# A nanobody against a spirochaete PRC-barrel protein

The target is a PRC-barrel domain-containing protein from unclassified Spirochaetota, possibly just one domain of it.

Target sequence: MADFTFNGKILKNRTGQKMGEIDRTFIRAWNSSKLGEIDRKSIRNAQSKKVAEFDGKVVKDDLGNKLAAIQDIQKLIEGPTGMPLVAMWYFFVRK

Starting nanobody, numbered sequentially along the chain: QVQLVESGGGLVQAGGSLRLSCAASGYTISTLAVGWFRQAPGKEREGVAAMRISDGLTLYADSVKGRFTISRDKGKNTVYLQMDSLKPEDTATYYCAASQYLGFAEGDIQWGQGTQVTVSS

Co-folded model of the target and the binder:
């Protein structure tokens, strides 16, 4: 069983407790506070600065260093794949 | 298991500043998220600010953005909350919190004892 679940909007931990959500393109944590945002290929912080990008296979930081392969993220988070899943990992699961 | 000790609370007039400290012991915090929550009497505990220590990613509640700053001491297991332009509605017990994850899900959190902040008008 994966350590996290994502239903396309809400990320939950193993015991079903909410960790964060996506609201359209905005990534929000507790108190609905904006952590960042996504577009088709980029992950941006709360100041709209690009911090990572995803090409469908690999997540890289803004310097081009590989952060993860999508398969590794999918082992941790069960749910619909794509940029929203990557953002949930980037902001809430990535150590 | 991380042990957390807060300090720096007190009484301050509106518009003033305080700096809270959270000293962590037992384990290094380098792979944790550390943050601050607060609880006013009769209200739910709410997140104020947090930092993922490994890369410095920060999160702030909308109500404190621009006024509060979370930071850490390089080479130490200490996290700070600088609170500027304080308002009476900031009055609360402030808790340091640590988690493996920035989301701070309820069951994942190790709590400190809390320090009282009172802002008089």
């Amino acid at each position: 069983m994966a350590d996290f679940t994502f239903n396309g909007k809400i990320l939950k931990n193993r015991t079903g407790q909410k960790m964060g959500e996506i609201d359209r393109t905005f990534i929000r944590a507790w108190n609905s506070s904006k952590l960042g945002e996504i577009d088709r290929k980029s992950i941006r912080n709360a100041q709209s600065k690009k911090v990572a990008e995803f090409d469908g296979k690999v997540v890289k930081d803004d310097l081009g260093n590989k952060l993860a392969a999508i398969q590794d993220i999918q082992k941790l988070i069960e749910g619909p794949t794509g940029m929203p899943l990557v953002a949930m990992w980037y902001f809430f699961v990535r150590k | 298991q991380v042990q957390l000790v807060e300090s720096g609370g007190g009484l301050v007039q509106a518009g003033g500043s305080l700096r809270l400290s959270c000293a962590a012991s037992g384990y290094t915090i380098s792979t944790l998220a550390v943050g601050w929550f607060r609880q006013a009497p009769g209200k739910e505990r709410e997140g104020v600010a947090a930092m993922r220590i490994s890369d410095g990613l920060t999160l702030y509640a909308d109500s404190v953005k621009g006024r509060f700053t979370i930071s850490r001491d390089k080479g130490k297991n200490t996290v700070y909350l600088q609170m500027d332009s304080l308002k009476p509605e900031d009055t609360a017990t402030y808790y340091c919190a640590a988690s493996q994850y920035l989301g701070f899900a309820e069951g994942d959190i190790q709590w400190g004892q809390g320090t009282q902040v009172t802002v008089s008008s």

All structures and effects described here are computed predictions, and none has been checked by experiment.

## The CDR2 and CDR3 contacts

The first variant combined R52F and Y101D. The binder's Arg52, in CDR2, hydrogen-bonded to the backbone of target Tyr90 and Arg94, while its Tyr101, in CDR3, lay against target Phe4, Met19, Val93 and Lys95. The pair was predicted to bind far worse, and no reliable binding geometry emerged. Phenylalanine cannot donate those hydrogen bonds, and aspartate brings charge to a largely nonpolar patch, so either could have been responsible.

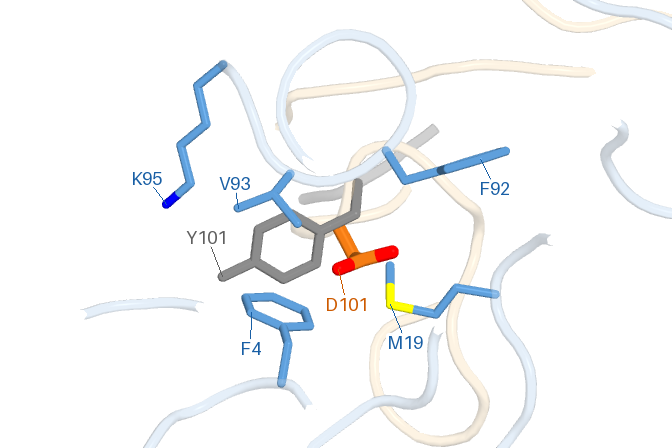
Y101D laid onto the earlier pose, with the old side chain gray, the new one orange, and target Phe4, Met19, Phe92, Val93 and Lys95 blue. Here and below, any dashes link polar atoms that lie close in one sampled model; the description keeps to bonds found in a majority of the models.

Next came D55A and D108P. The binder's Asp55 formed a salt bridge with target Arg94, and its Asp108 a hydrogen bond with target Asn13. The replacements were expected to reduce affinity sharply, leaving the placement uncertain. Neither new side chain can make those polar links, and proline may also have distorted CDR3.

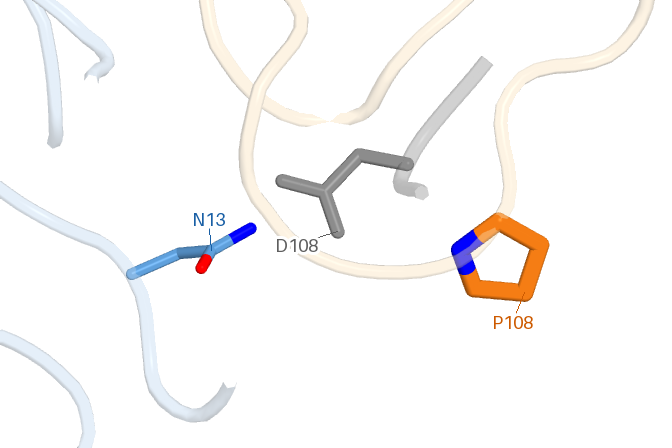
D108P laid onto the earlier pose, beside target Asn13.

A105G and E106D changed two CDR3 residues at the rim: Ala105 grazed target Asn13, Gln17, Lys18 and Met19, and Glu106 grazed Gln17. The modelled interaction got much weaker, with no dependable pose. Such light contacts hardly explain that, though glycine may have loosened the loop.

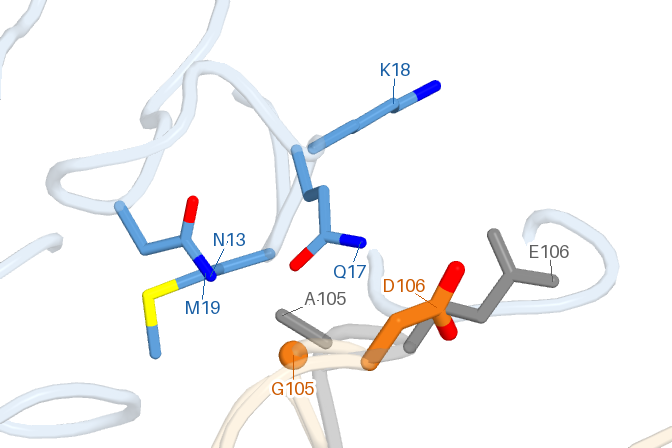
A105G and E106D laid onto the earlier pose, near target Asn13, Gln17, Lys18 and Met19.

T31S altered a CDR1 residue with no consistent target contact, while Y101F took the hydroxyl off the ring lying on the nonpolar patch. This variant was predicted to bind better and became the best design so far. Phe101 kept the tyrosine's partners and added target Phe92, Ser31 brushed target Lys95, and the binder's Phe104 eased away from target Trp30. The ring apparently fitted without its hydroxyl, but the gain could have come from either replacement.

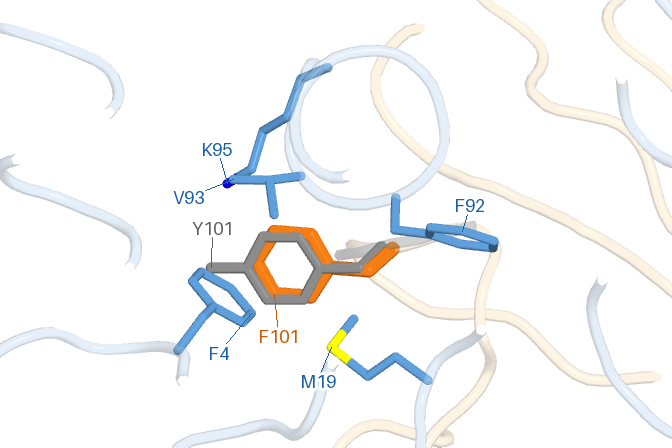
Y101F among target Phe4, Met19, Phe92, Val93 and Lys95.

## The CDR3 loop and its neighbours

On that design, G103W and G107T replaced two glycines. Gly103 skimmed target Met19, Trp30 and Phe92, and the backbone of Gly107 hydrogen-bonded to target Gln17. Together they were predicted to destabilize the complex severely. Trp103 reached target Leu35 and Phe92 and bonded with Trp30 and Phe91, but the Gln17 bond vanished. The binder's Phe37 and Leu59 also lost target Trp30, and its Phe101 lost target Phe4. The added bulk probably displaced established contacts.

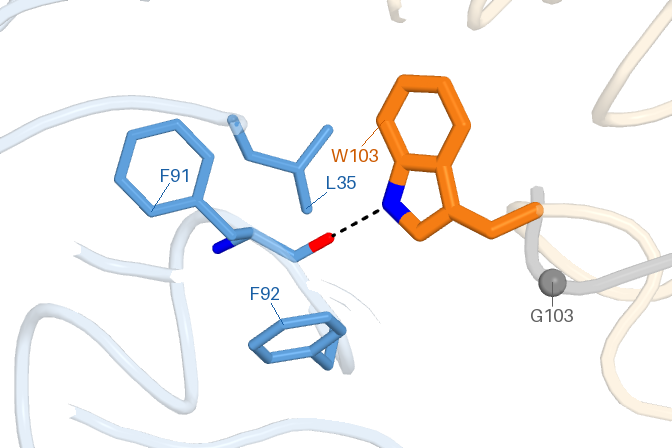
G103W with target Leu35, Phe91 and Phe92, the old binder laid onto the new pose.

Another variant paired Q100E, at a glutamine just reaching target Lys95, with F101M, at the ring on the nonpolar patch. It was predicted to diminish binding greatly. Glu100 made a salt bridge with Lys95, yet Met101 no longer held target Phe92 or Lys95, and the binder's Gly107 lost its bond to target Gln17. A flexible chain may be a poor substitute for a flat ring here.

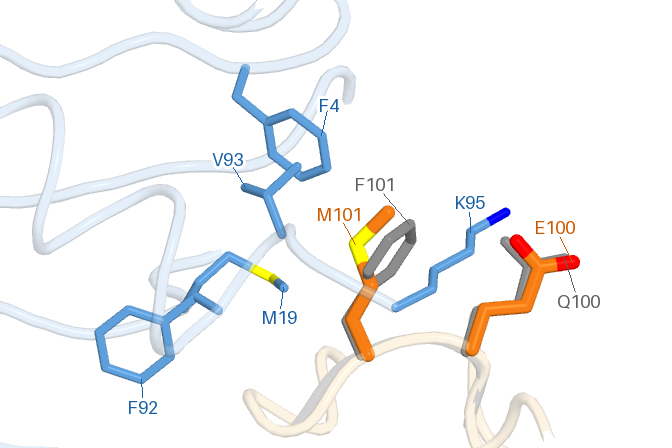
F101M and Q100E with target Phe4, Met19, Phe92, Val93 and Lys95.

L57W and L102V approached target Leu35 from two loops. Both binder leucines rested on it, and Leu57 also met target Phe91. Expected affinity dropped steeply, and the nanobody had no well-defined position. Tryptophan may have crowded the site, or the shorter valine may have fallen short of it.

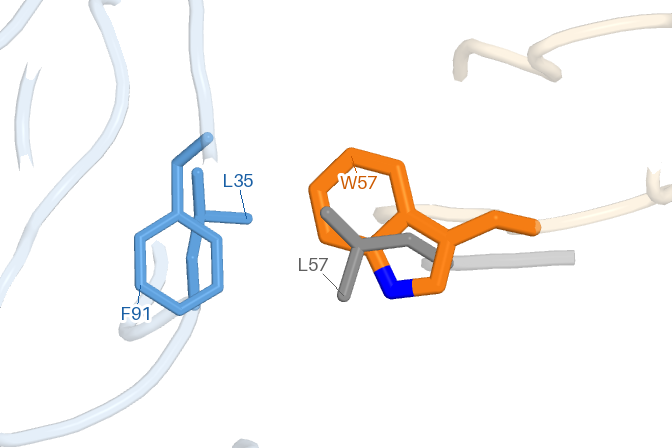
L57W beside target Leu35 and Phe91.

L102A trimmed the same CDR3 contact with target Leu35, and F104Y added a hydroxyl to a ring on the fringe of target Trp30. Again the prediction was for far worse binding, without a trustworthy pose. Lost nonpolar surface at binder position 102 was a plausible cause, although the tyrosine could have contributed.

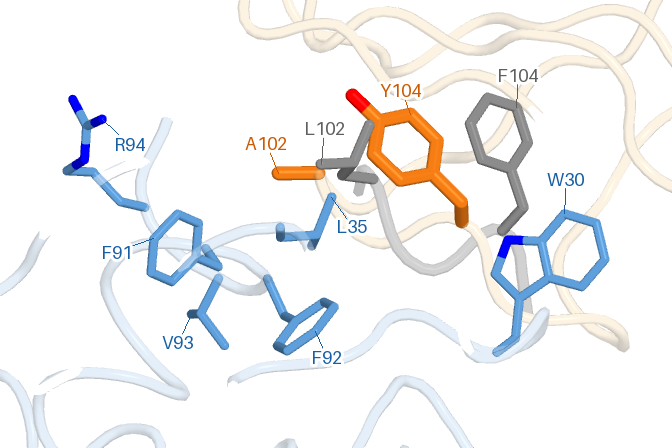
L102A and F104Y with target Trp30, Leu35 and Phe91 through Arg94.

## Around target Trp30, Leu35 and Lys95

L59N put a polar group where the binder's leucine covered target Ala29, Trp30, Ser33 and Leu35, and F101Y restored the hydroxyl at the nonpolar patch. Predicted binding was essentially unchanged, so the best design so far stood. Asn59 kept Leu35 and hydrogen-bonded to target Asn31 and Ser33, while Tyr101 gave up target Phe92. The new bonds may have offset the lost packing.

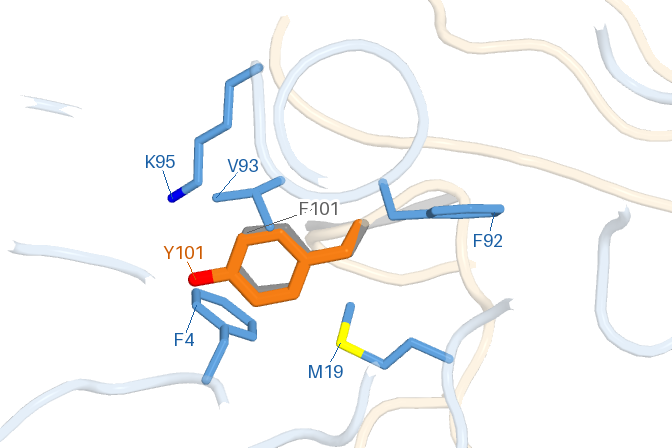
F101Y against target Phe4, Met19, Phe92, Val93 and Lys95.

F101Y, at that same patch, was then paired with S30D, at a CDR1 serine with no lasting target contact. This combination was expected to enhance affinity, and both replacements were carried forward. Tyr101 again let go of target Phe92 and Asp30 made no steady contact, but the binder's Arg52 now lay along target Arg94 and Lys95. Added negative charge might suit this basic region, though the contacts did not establish that.

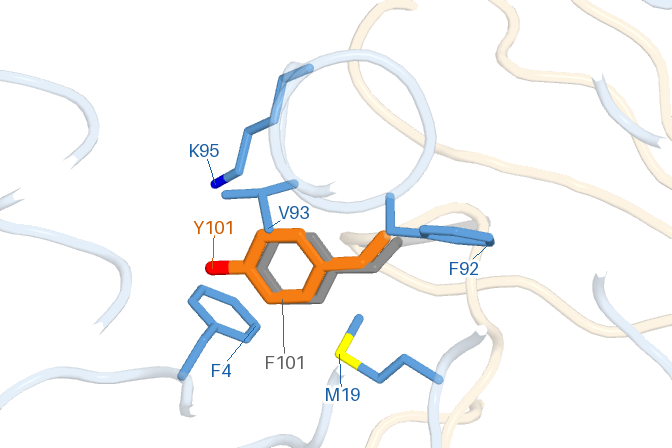
F101Y with target Phe4, Met19, Phe92, Val93 and Lys95 drawn around it.

Within CDR2, D55F replaced the salt-bridge partner of target Arg94, and L59V shortened the leucine over target Ala29, Trp30 and Leu35. The modelled interaction got weaker. Phe55 leaned on target Arg94 and Lys95, and Val59 traded Ala29 for Ser33. The binder's Arg52 lost its bond to target Tyr90, and its Phe37 left target Trp30. Nonpolar contact seemingly could not make up for the charge pair, though valine may have shared the blame.

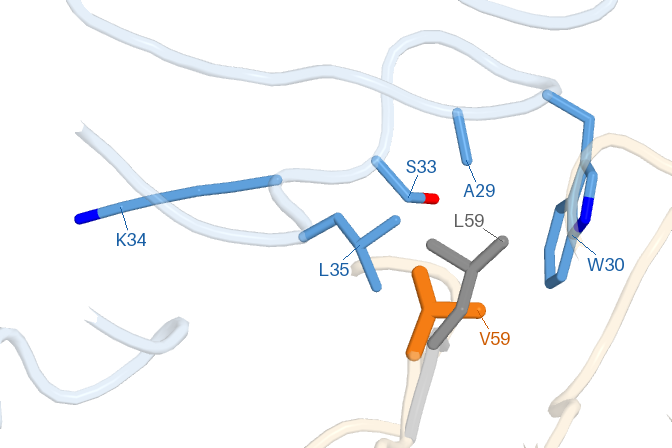
L59V beside target Ala29, Trp30, Ser33, Lys34 and Leu35.

T58S and G103R changed two peripheral binder residues, Thr58 near target Leu35 and Gly103 near target Met19 and Phe92. No clear shift in affinity was predicted, and neither was kept. Ser58 stayed peripheral, while Arg103 bonded to the backbone of target Lys18 and lay across Met19 and Trp30. The binder's Phe37 and Ala50 lost Trp30, so gains and losses perhaps cancelled.

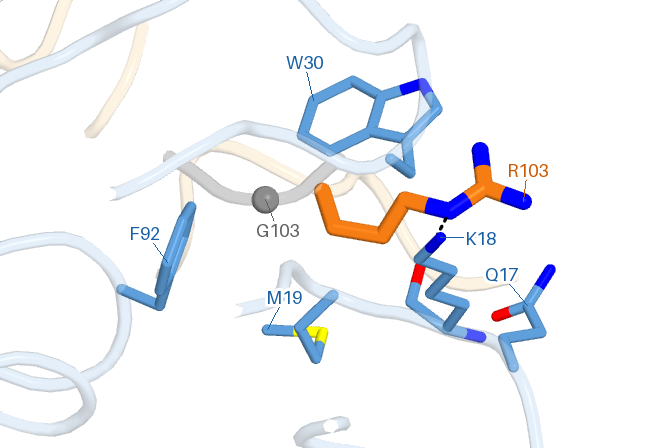
G103R with target Gln17, Lys18, Met19, Trp30 and Phe92.

L59T revisited the leucine over target Ala29, Trp30 and Leu35, alongside Q100E, whose glutamine hydrogen-bonded to target Lys95 in this comparison. The variant was predicted to bind worse. Glu100 formed its salt bridge, but Thr59 missed Ala29, and the binder's Leu57 slipped off target Leu35. Like valine, threonine branches close to the backbone, a shape that may suit this spot poorly.

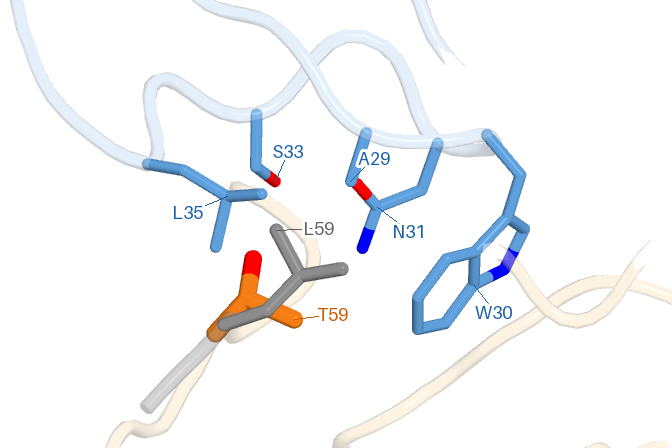
L59T near target Ala29, Trp30, Asn31, Ser33 and Leu35.

## Along target Phe92 and the adjoining surface

L102F enlarged the CDR3 side chain resting on target Leu35, and E106T replaced a glutamate at the edge of target Gln17. The pair was predicted to boost binding, making it the best design so far. Phe102 kept Leu35 and gained a backbone-to-backbone hydrogen bond with target Phe92, while Thr106 remained marginal. The ring may have seated the loop more snugly, although its effect was never separated from the threonine's.

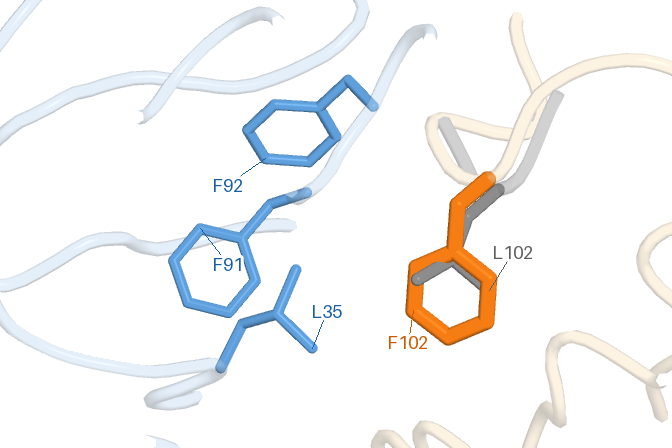
L102F with target Leu35, Phe91 and Phe92.

F102I and F104I then exchanged two binder rings, the one on target Leu35 and the one skirting target Trp30, for branched chains. A large loss of complex stability was predicted. Ile102 lost both Leu35 and the Phe92 bond. Ile104 settled onto Trp30, but the binder's Phe37 and Ala50 left it, and its Gly107 released target Gln17. Being nonpolar was apparently not enough without the matching shape.

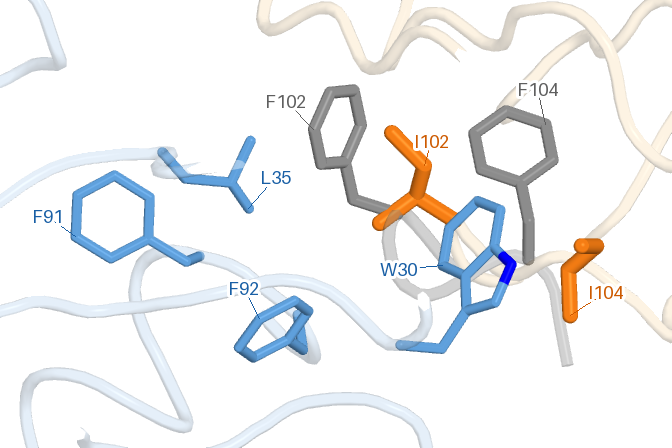
F102I and F104I with target Trp30, Leu35, Phe91 and Phe92.

R52L replaced the arginine that bonded to the backbone of target Tyr90 and Arg94, and G103A added a methyl near target Met19 and Phe92. Modelled binding weakened drastically, and no convincing arrangement was found. Since a variant with arginine at binder position 103 had been tolerated, the missing Arg52 bonds were the likelier cause.

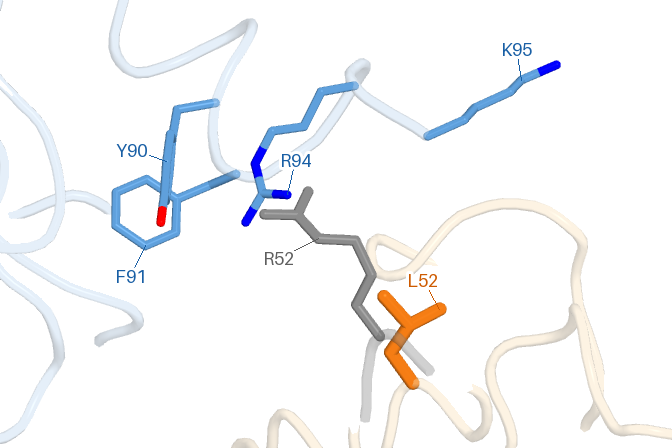
R52L beside target Tyr90, Phe91, Arg94 and Lys95.

Y101N removed the ring from the nonpolar patch, and D108Q changed the hydrogen-bond partner of target Asn13. These were expected to reduce affinity greatly. Asn101 retained only target Met19, Gln108 scarcely reached Asn13, and the binder's Phe102 lost its bond to target Phe92. A small polar side chain probably left too much of the patch uncovered.

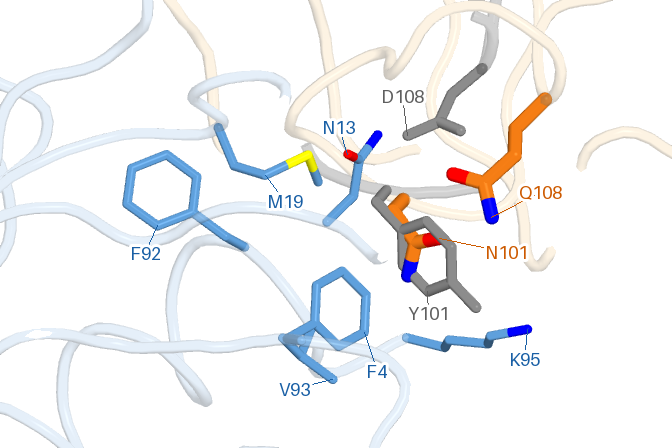
Y101N and D108Q with target Phe4, Asn13, Met19, Phe92, Val93 and Lys95.

Q100E, at the glutamine bordering target Lys95, was also tried with Y101F on the neighbouring patch. Predicted binding stayed about level, and the variant was not adopted. Glu100 paired with Lys95, and Phe101 touched the same residues as the tyrosine. The salt bridge may have been too exposed to water to add much.

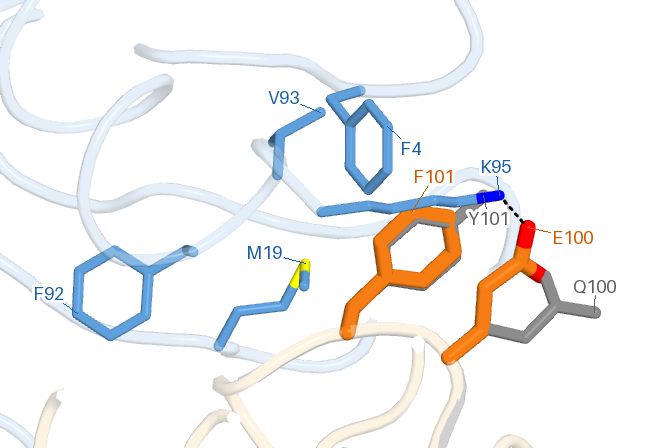
Y101F and Q100E among target Phe4, Met19, Phe92, Val93 and Lys95.

L59W enlarged the leucine over target Trp30, Ser33 and Leu35, while F102G stripped away the ring on Leu35. The variant was predicted to bind far worse and found no credible pose. Crowding at one position, a gap at the other, or both could account for this.

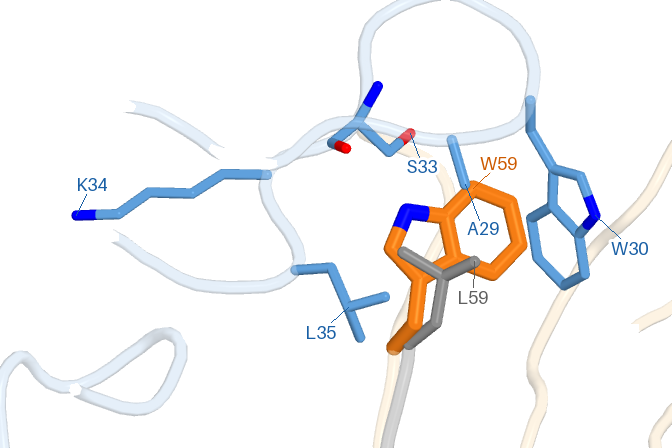
L59W laid onto the earlier pose, with target Ala29, Trp30, Ser33, Lys34 and Leu35.

## What the target wants

The best design overall carried S30D, T31S, L102F and E106T, with Tyr101 back as it began. Its interface was modelled with confidence, and it was predicted to bind far better than the start.

Final sequence: QVQLVESGGGLVQAGGSLRLSCAASGYTIDSLAVGWFRQAPGKEREGVAAMRISDGLTLYADSVKGRFTISRDKGKNTVYLQMDSLKPEDTATYYCAASQYFGFATGDIQWGQGTQVTVSS

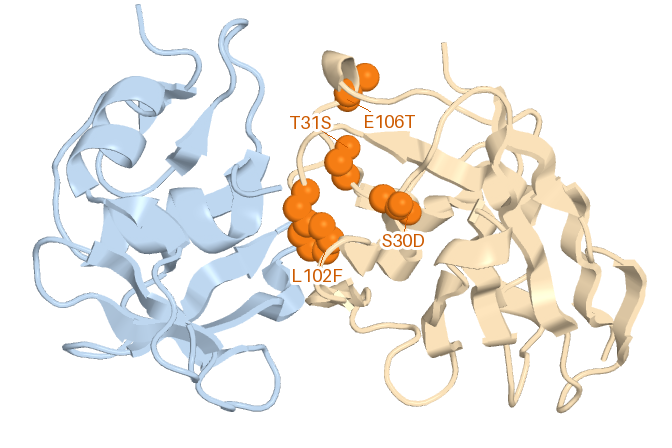
The final complex, with the target pale blue, the binder pale orange, and side chains that differ from the start as orange spheres.

Because replacements came in pairs, preferences at single positions remain inferences. The predictions favored an aromatic ring, tyrosine or phenylalanine, at binder position 101 over target Phe4, Met19, Val93 and Lys95. At 102 they favored phenylalanine or leucine against target Leu35, with phenylalanine in the best design. Binder Leu57 and Leu59 also covered Leu35, while Phe37, Ala50 and Leu59 met target Trp30. Asparagine appeared tolerable at 59.

Around this core, the predictions favored keeping the binder's polar anchors: Arg52 and Ser54 to the target backbone, Asp55 to target Arg94, Gly107 to target Gln17, and Asp108 to target Asn13. They disfavored variants with a nonaromatic residue at 101, a small or beta-branched one at 102, valine or threonine at 59, or tryptophan at 57, 59 or 103. An added salt bridge to target Lys95 brought no predicted gain in any variant that had it.